# Mutating a minibinder against a bacterial DNA-binding helix-turn-helix protein

The target was a bacterial DNA-binding helix-turn-helix protein.

Target sequence: MSQSIRRGETARLHGYAALFAALGDETRLSLVAKLSKGQPRSISQLTEGSKLSRQAVTKHLKVLENVGIVQSTYSGRENLFELDTKPFKDIREYLGFVSEQWDQALSRLKSFVDS

Starting binder sequence: QDGDEETEEDRPLMAKIAPLALAVMFNPDDPSVARSARRAIETFANGGNPKAARFARSVLRIVDEAQ

Co-folded model of the target and the binder:
């Protein structure tokens, strides 16, 4: 019985598995955080404050682009990167679903701390 | 496959932390979701899996700088 419920949730998680696997990396998550501010950014801007080369940053951006989190636009002489709003909306829906599980975990943690 | 140190045991944990990080960074409708997600990341950061804990601590730094 629990296997059926877990299979349904596992199938949904597997639908996002490539996305979350790509974000299970400190560098790629940092790039997403920079892009989360809502402004398209060039490779030079995304490389600022990083110890990585522009080539390494480009490789990471390609991974994010391949899983559909990031898209690029050519504006003038620059290739600008930004979050893709379509899969981002799907991720927000998934996060709303998972948030109930976080609330339960937080409730248990508060009970422990208050005792 | 080849040279995977973060294999089947670590990948599911990292994959669980990634959506929490997104919830912290992208909470346009409900700040309480972001706070709950942050608390969950902190639980991983203080948890018993060393690689997940290290990643969770890095995630906390990343999301704090994004805010």
């Amino acid at each position: 019985m629990s296997q059926s419920i877990r299979r349904g949730e596992t199938a949904r998680l597997h639908g996002y598995a490539a996305l979350f696997a790509a974000l299970g990396d400190e560098t790629r998550l940092s790039l997403v955080a920079k892009l989360s501010k809502g402004q398209p950014r060039s490779i030079s801007q995304l490389t600022e404050g990083s110890k990585l080369s522009r080539q390494a940053v480009t490789k990471h951006l390609k991974v994010l682009e391949n899983v559909g989190i990031v898209q690029s636009t050519y504006s003038g002489r620059e290739n600008l990167f930004e979050l893709d709003t379509k899969p981002f909306k799907d991720i927000r829906e998934y996060l709303g679903f998972v948030s109930e599980q976080w609330d339960q975990a937080l409730s248990r943690l508060k009970s422990f701390v208050d005792s | 496959q080849d040279g995977d140190e973060e294999t089947e045991e670590d990948r599911p944990l990292m994959a669980k932390i990634a959506p929490l990080a997104l919830a912290v960074m992208f909470n346009p409708d409900d700040p309480s979701v972001a706070r709950s997600a942050r608390r969950a990341i902190e639980t991983f950061a203080n948890g018993g899996n060393p690689k997940a804990a290290r990643f969770a601590r890095s995630v906390l730094r990343i999301v704090d700088e994004a805010q």

All structures and outcomes described here were predicted by a model, and none was measured in an experiment.

## Round 1: A to Y at position 23

Compared with the starting design, which served as the first template, A to Y at position 23 produced looser predicted binding. In helix 1 of the binder, A23 had only grazed target L95 and W102. The tyrosine packed against target L95 and S99 and hydrogen-bonded to S99. Those added contacts did not explain the decline, though fitting in a large ring may have carried a cost.

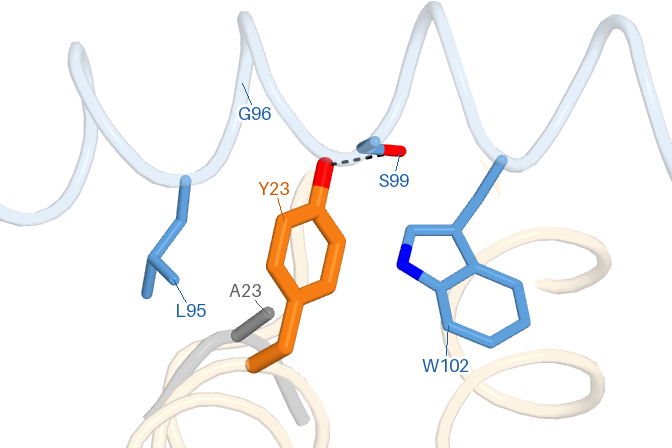
A to Y at position 23, with the old side chain in gray, the new one in orange, and target L95, G96, S99 and W102 in blue. Each close-up shows one of several predicted models, with close polar atoms joined by dashes; the discussion ignores those that don't recur across predictions.

## Round 2: M to Y at position 14

The binder bearing M to Y at position 14 was predicted to engage the target about as tightly as the template, which was retained. Both residues at this helix 1 position lay against target G24. Glycine leaves its backbone exposed, and either side chain could apparently cover it.

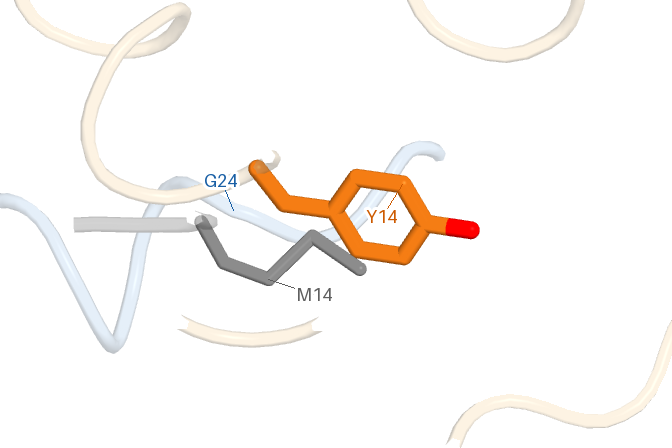
M to Y at position 14, beside target G24.

## Round 3: M to R at position 25

With M to R at position 25, predicted affinity fell sharply. Binder M25, in helix 1, had rested on target L29 and A33, whereas the variant could not be placed reliably on the target. A likely reason was that this nonpolar patch could not compensate a charged group for losing its surrounding water.

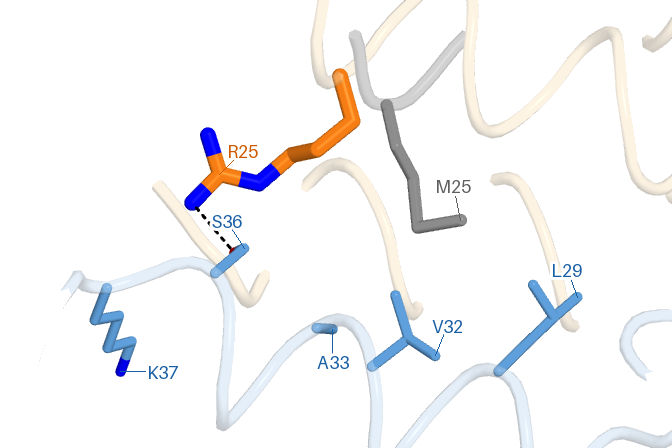
M to R at position 25, with target L29, V32, A33, S36 and K37.

## Round 4: R to K at position 61

Under R to K at position 61, the modelled interface became neither stronger nor weaker. In helix 3, binder R61 had only brushed target E26, and lysine made no lasting contact. The swap preserved the positive charge at a position that seemed to contribute little, and the template stayed as it was.

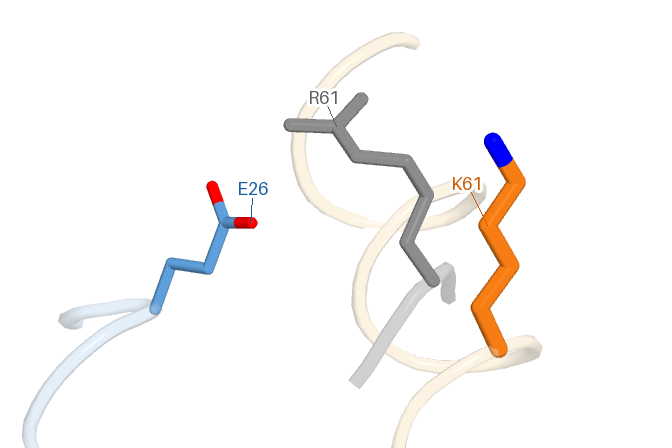
R to K at position 61, near target E26.

## Round 5: M to A at position 14, A to I at 15, P to Q at 28, R to W at 61

This round combined M to A at position 14, A to I at position 15, P to Q at position 28 and R to W at position 61, and predicted affinity went down. Binder M14 had packed against target G24, while alanine only skimmed target F20, A21 and G24. Binder position 15 stayed in marginal contact with target F20, and positions 28 and 61 lost faint contacts with target R92 and E26, respectively. Reduced packing at position 14 was a plausible cause, but no mutation was isolated.

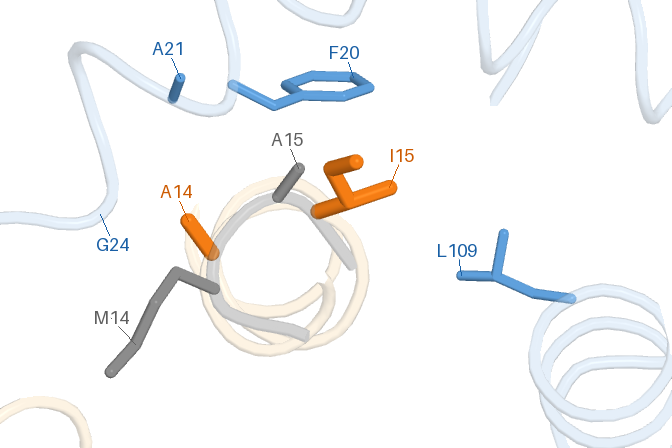
A to I at position 15 and M to A at position 14, with target F20, A21, G24 and L109.

## Round 6: A to W at position 18, S to V at 36, F to M at 55, V to L at 59

With A to W at position 18, S to V at position 36, F to M at position 55 and V to L at position 59, predicted binding trailed the template's by a wide margin. No dependable bound arrangement emerged. Binder A18 had sat against target F20 and L23, where tryptophan may have been too large. However, the mutations also replaced binder F55, which had covered target G24 to E26, and binder V59, which had met target L29, so the cause remained open.

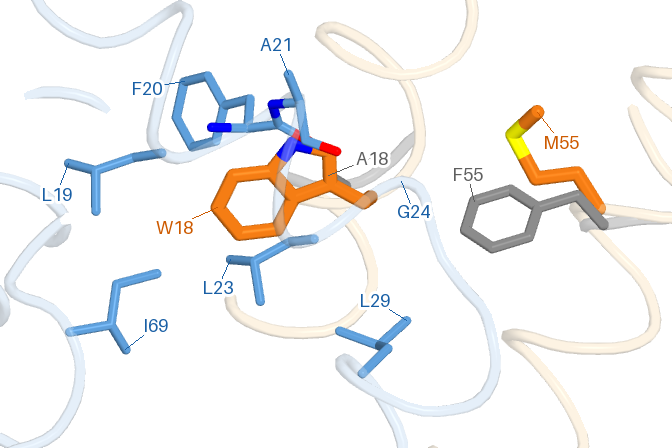
A to W at position 18 and F to M at position 55, laid onto the template's pose near target F20, L23, G24 and L29.

## Round 7: F to E at position 55

Relative to the template, F to E at position 55 produced roughly equivalent predicted binding and was not kept. The helix 3 phenylalanine had lain across target G24, D25 and E26, but glutamate found no stable partner, and binder S58 stopped packing against target E26. Meanwhile, binder M14 picked up target D25 and E26, and binder I62 reached target L29. These gains may have offset the losses.

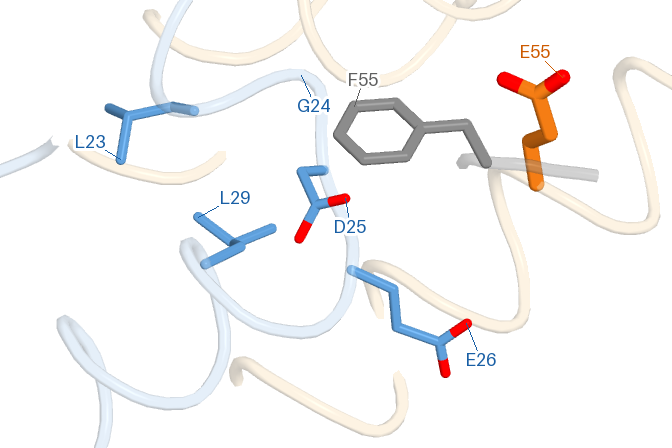
F to E at position 55, with target L23, G24, D25, E26 and L29.

## Round 8: A to G at position 21, F to L at 26, F to L at 55, I to R at 62

The binder bearing A to G at position 21, F to L at positions 26 and 55, and I to R at position 62 was predicted to engage the target far less tightly than the template. Its placement became uncertain. Binder F26 had nestled among target V32, S36, L83 and F88, binder A21 had met target L29, and binder I62 had met target E26 and S30. Shrinking three interface residues while adding a charge probably disrupted too much packing at once.

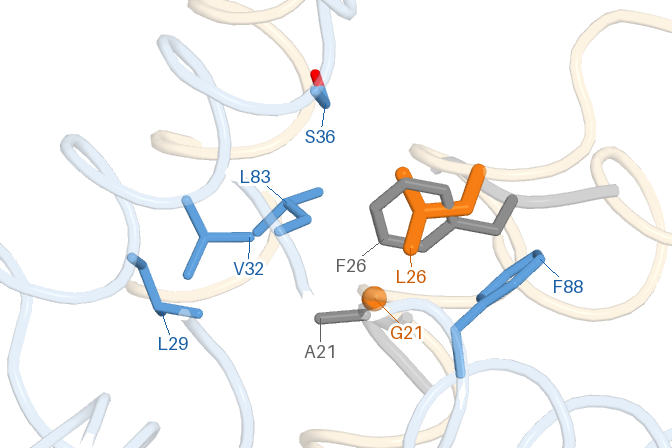
F to L at position 26 and A to G at position 21, with target L29, V32, S36, L83 and F88.

## Round 9: V to A at position 59

When the binder was modified by V to A at position 59, its predicted affinity rose, and the variant became the template. In helix 3, valine had pressed against target L29, which alanine scarcely reached. Binder F55 and I62, however, both gained packing on that leucine. Trimming the branched side chain may have let its neighbours settle closer, and alanine also favors a helix more than valine does.

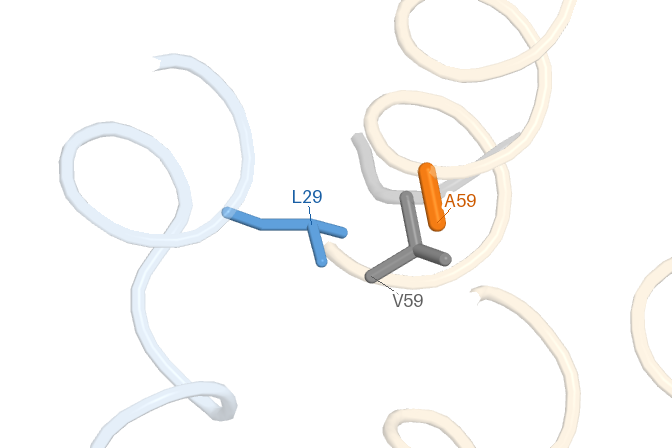
V to A at position 59, beside target L29.

## Round 10: P to E at position 19

Under P to E at position 19, the modelled interface became stronger, and the mutation was carried forward. Both residues packed against target F20. Binder A15 gained contact with that ring as binder A18 lost it, and binder A66 lost its packing on target A33. No new salt bridge appeared, so the benefit may have come from the backbone: proline lacks the amide hydrogen used in helical hydrogen bonds, and replacing it could have relaxed helix 1.

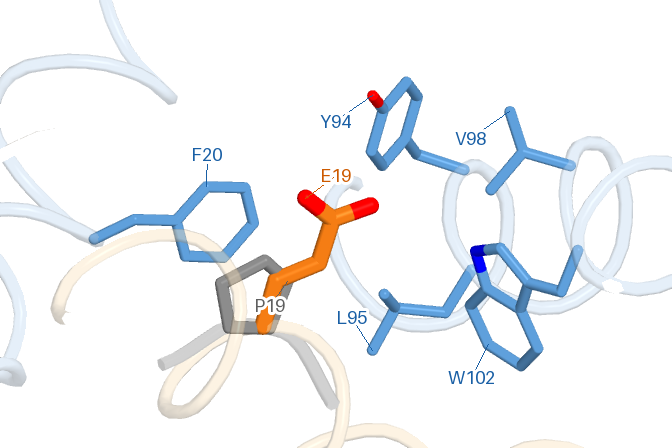
P to E at position 19, with target F20, Y94, L95, V98 and W102.

## Round 11: D to R at position 30

For D to R at position 30, predicted affinity came out essentially flat, leaving the template unchanged. The aspartate, in a binder loop, had made no persistent target contact, and arginine just reached target G96 and E100. Opposite charges that meet only fleetingly in water often contribute little.

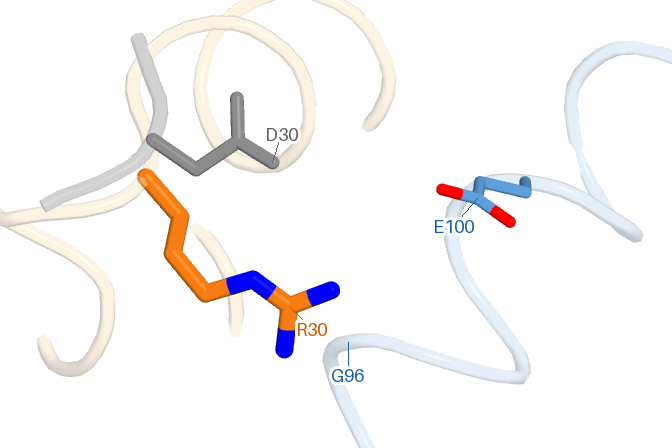
D to R at position 30, near target G96 and E100.

## Round 12: A to G at position 18, L to Q at 20, N to G at 27, S to R at 36

With A to G at position 18, L to Q at position 20, N to G at position 27 and S to R at position 36, predicted binding surpassed that of the template, and all four were carried forward. In helix 2, binder S36 had hardly reached target D103. Arginine packed against that aspartate, formed a salt bridge with it and hydrogen-bonded to target S99.

Binder positions 18 and 20 loosened their hold on target L23 and W102, respectively, while loop position 27 remained peripheral. Elsewhere, binder L22 traded target F20 for L95 and binder P28 gained target G96, but binder A23 and A40 lost packing on target W102 and L106. The arginine offered an attractive explanation, though it was never tested alone.

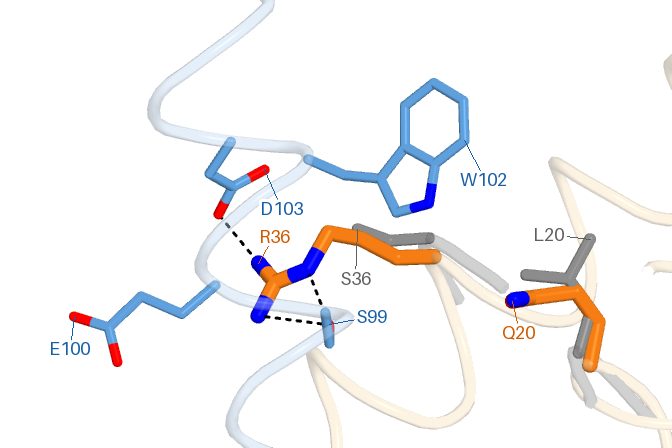
S to R at position 36 and L to Q at position 20, with target S99, E100, W102 and D103.

## Round 13: F to I at position 55

Against the updated template, F to I at position 55 produced looser predicted binding. Binder F55 had spanned target G24, D25, E26 and L29, whereas isoleucine only grazed G24. Losing the ring had been tolerated in round 7, but on a template where it did not yet pack against target L29. It may have grown more important since, and this time binder M14 gained no compensating contacts.

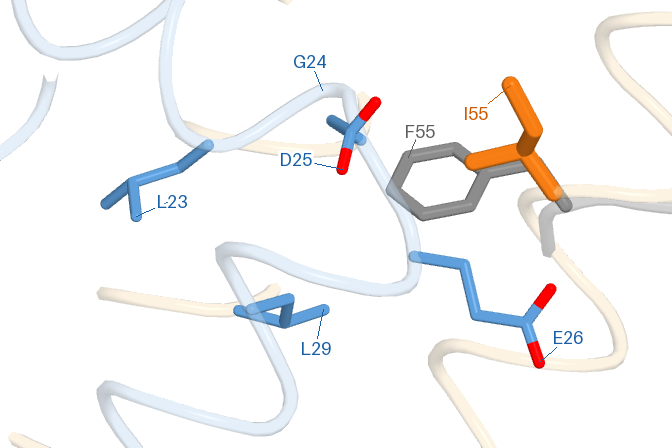
F to I at position 55, with target L23, G24, D25, E26 and L29.

## Round 14: A to M at position 21

The binder bearing A to M at position 21 was predicted to hold the target less tightly than the template did. Both side chains met target L29 from helix 1, but neighbouring binder L22 shifted from target L95 to L19 and F20. The longer side chain may have pushed the helix out of its preferred position.

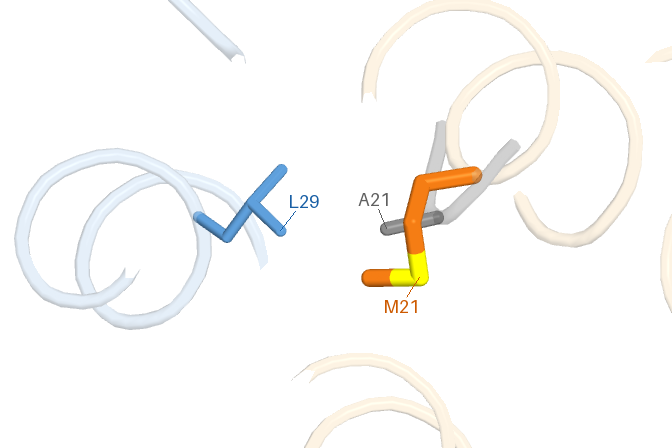
A to M at position 21, beside target L29.

## Round 15: Q to N at position 1

After Q to N at position 1, predicted affinity held steady, and the template was retained. Neither residue kept in touch with the target, so shortening this amide side chain at the binder's N-terminus presumably had little to disturb.

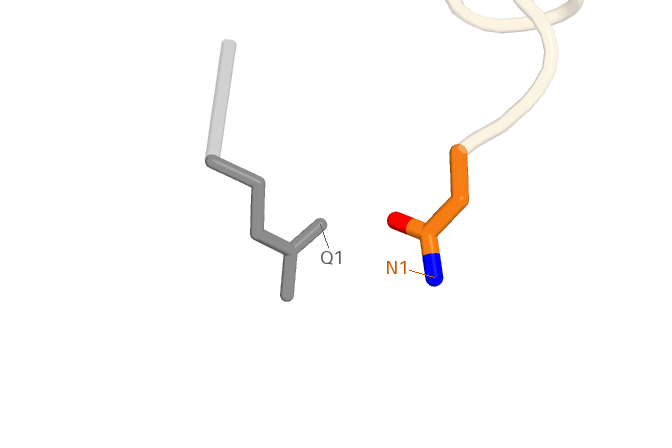
Q to N at position 1, with the old binder laid onto the new pose and no target residue close enough to draw.

## Round 16: G to A at position 18, L to Y at 22, M to R at 25, I to K at 62

Under G to A at position 18, L to Y at position 22, M to R at position 25 and I to K at position 62, the modelled interface became much weaker. The variant had no trustworthy bound structure. Binder L22 had contacted target L23 and L95, binder M25 target A33, and binder I62 target L29 and S30, so polar or charged groups replaced three hydrophobic contacts. Arginine at position 25 had caused a similar collapse alone in round 3 and may have sufficed here.

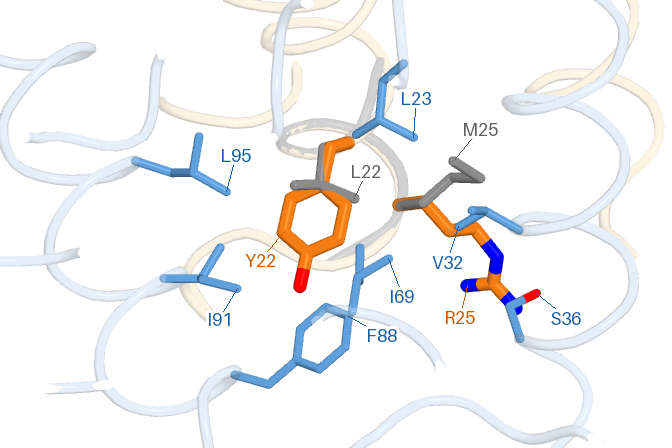
L to Y at position 22 and M to R at position 25, laid onto the template's pose near target L23, V32, S36, F88, I91 and L95.

## Round 17: M to Y at position 25

For M to Y at position 25, predicted affinity was down. Methionine had packed against target A33, while tyrosine instead contacted target S36 and hydrogen-bonded to it. Together with the arginine result, this suggested that the site preferred a flexible, nonpolar side chain, whose packing a hydrogen bond did not replace.

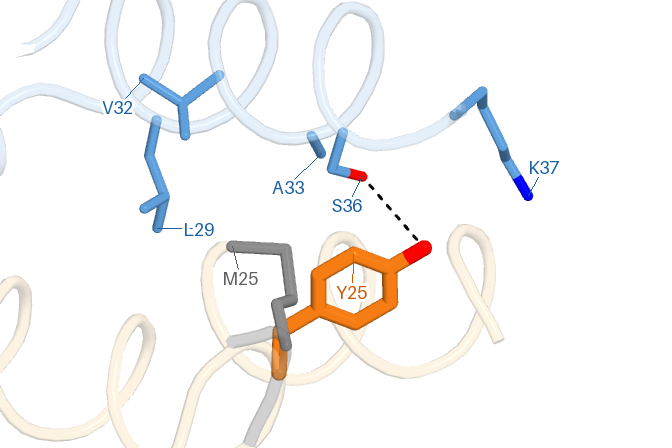
M to Y at position 25, with target L29, V32, A33, S36 and K37.

## The resulting design

The best design was the template established in round 12, predicted to bind far better than the start. It carried A to G at position 18, P to E at position 19, L to Q at position 20, N to G at position 27, S to R at position 36 and V to A at position 59.

Final binder sequence: QDGDEETEEDRPLMAKIGEQALAVMFGPDDPSVARRARRAIETFANGGNPKAARFARSALRIVDEAQ

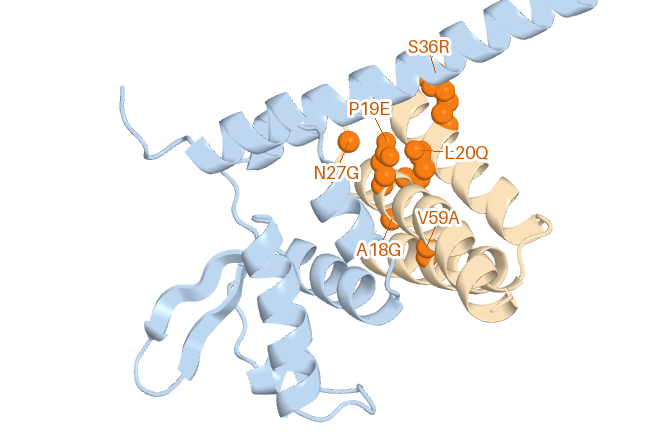
The whole final complex, with the target in pale blue, the binder in pale orange and side chains that differ from the start as orange spheres.

## What this target wants from a binder

The predictions favored a hydrophobic centre on binder helix 1: L22 against target L23 and L95, M25 against target A33, and the F26 ring among target V32, S36, L83 and F88. Of these, only position 25 was tested alone. On helix 3, they favored an aromatic F55 across target G24 to E26 and L29, in a design that also kept I62 on target L29 and S30 and an S58 hydrogen bond to target E26.

Around that centre, the predictions preferred alanine at binder positions 21 and 59, both facing target L29, and glutamate over proline at position 19. Arginine at binder position 36 complemented target S99 and D103, although its predicted benefit was shared with three other mutations.

The predictions argued against arginine or tyrosine at binder position 25, extra bulk at positions 21 and 23, and replacing several hydrophobic contacts at once. A new hydrogen bond did not by itself improve predicted binding, whereas a smaller side chain did when its neighbours gained packing.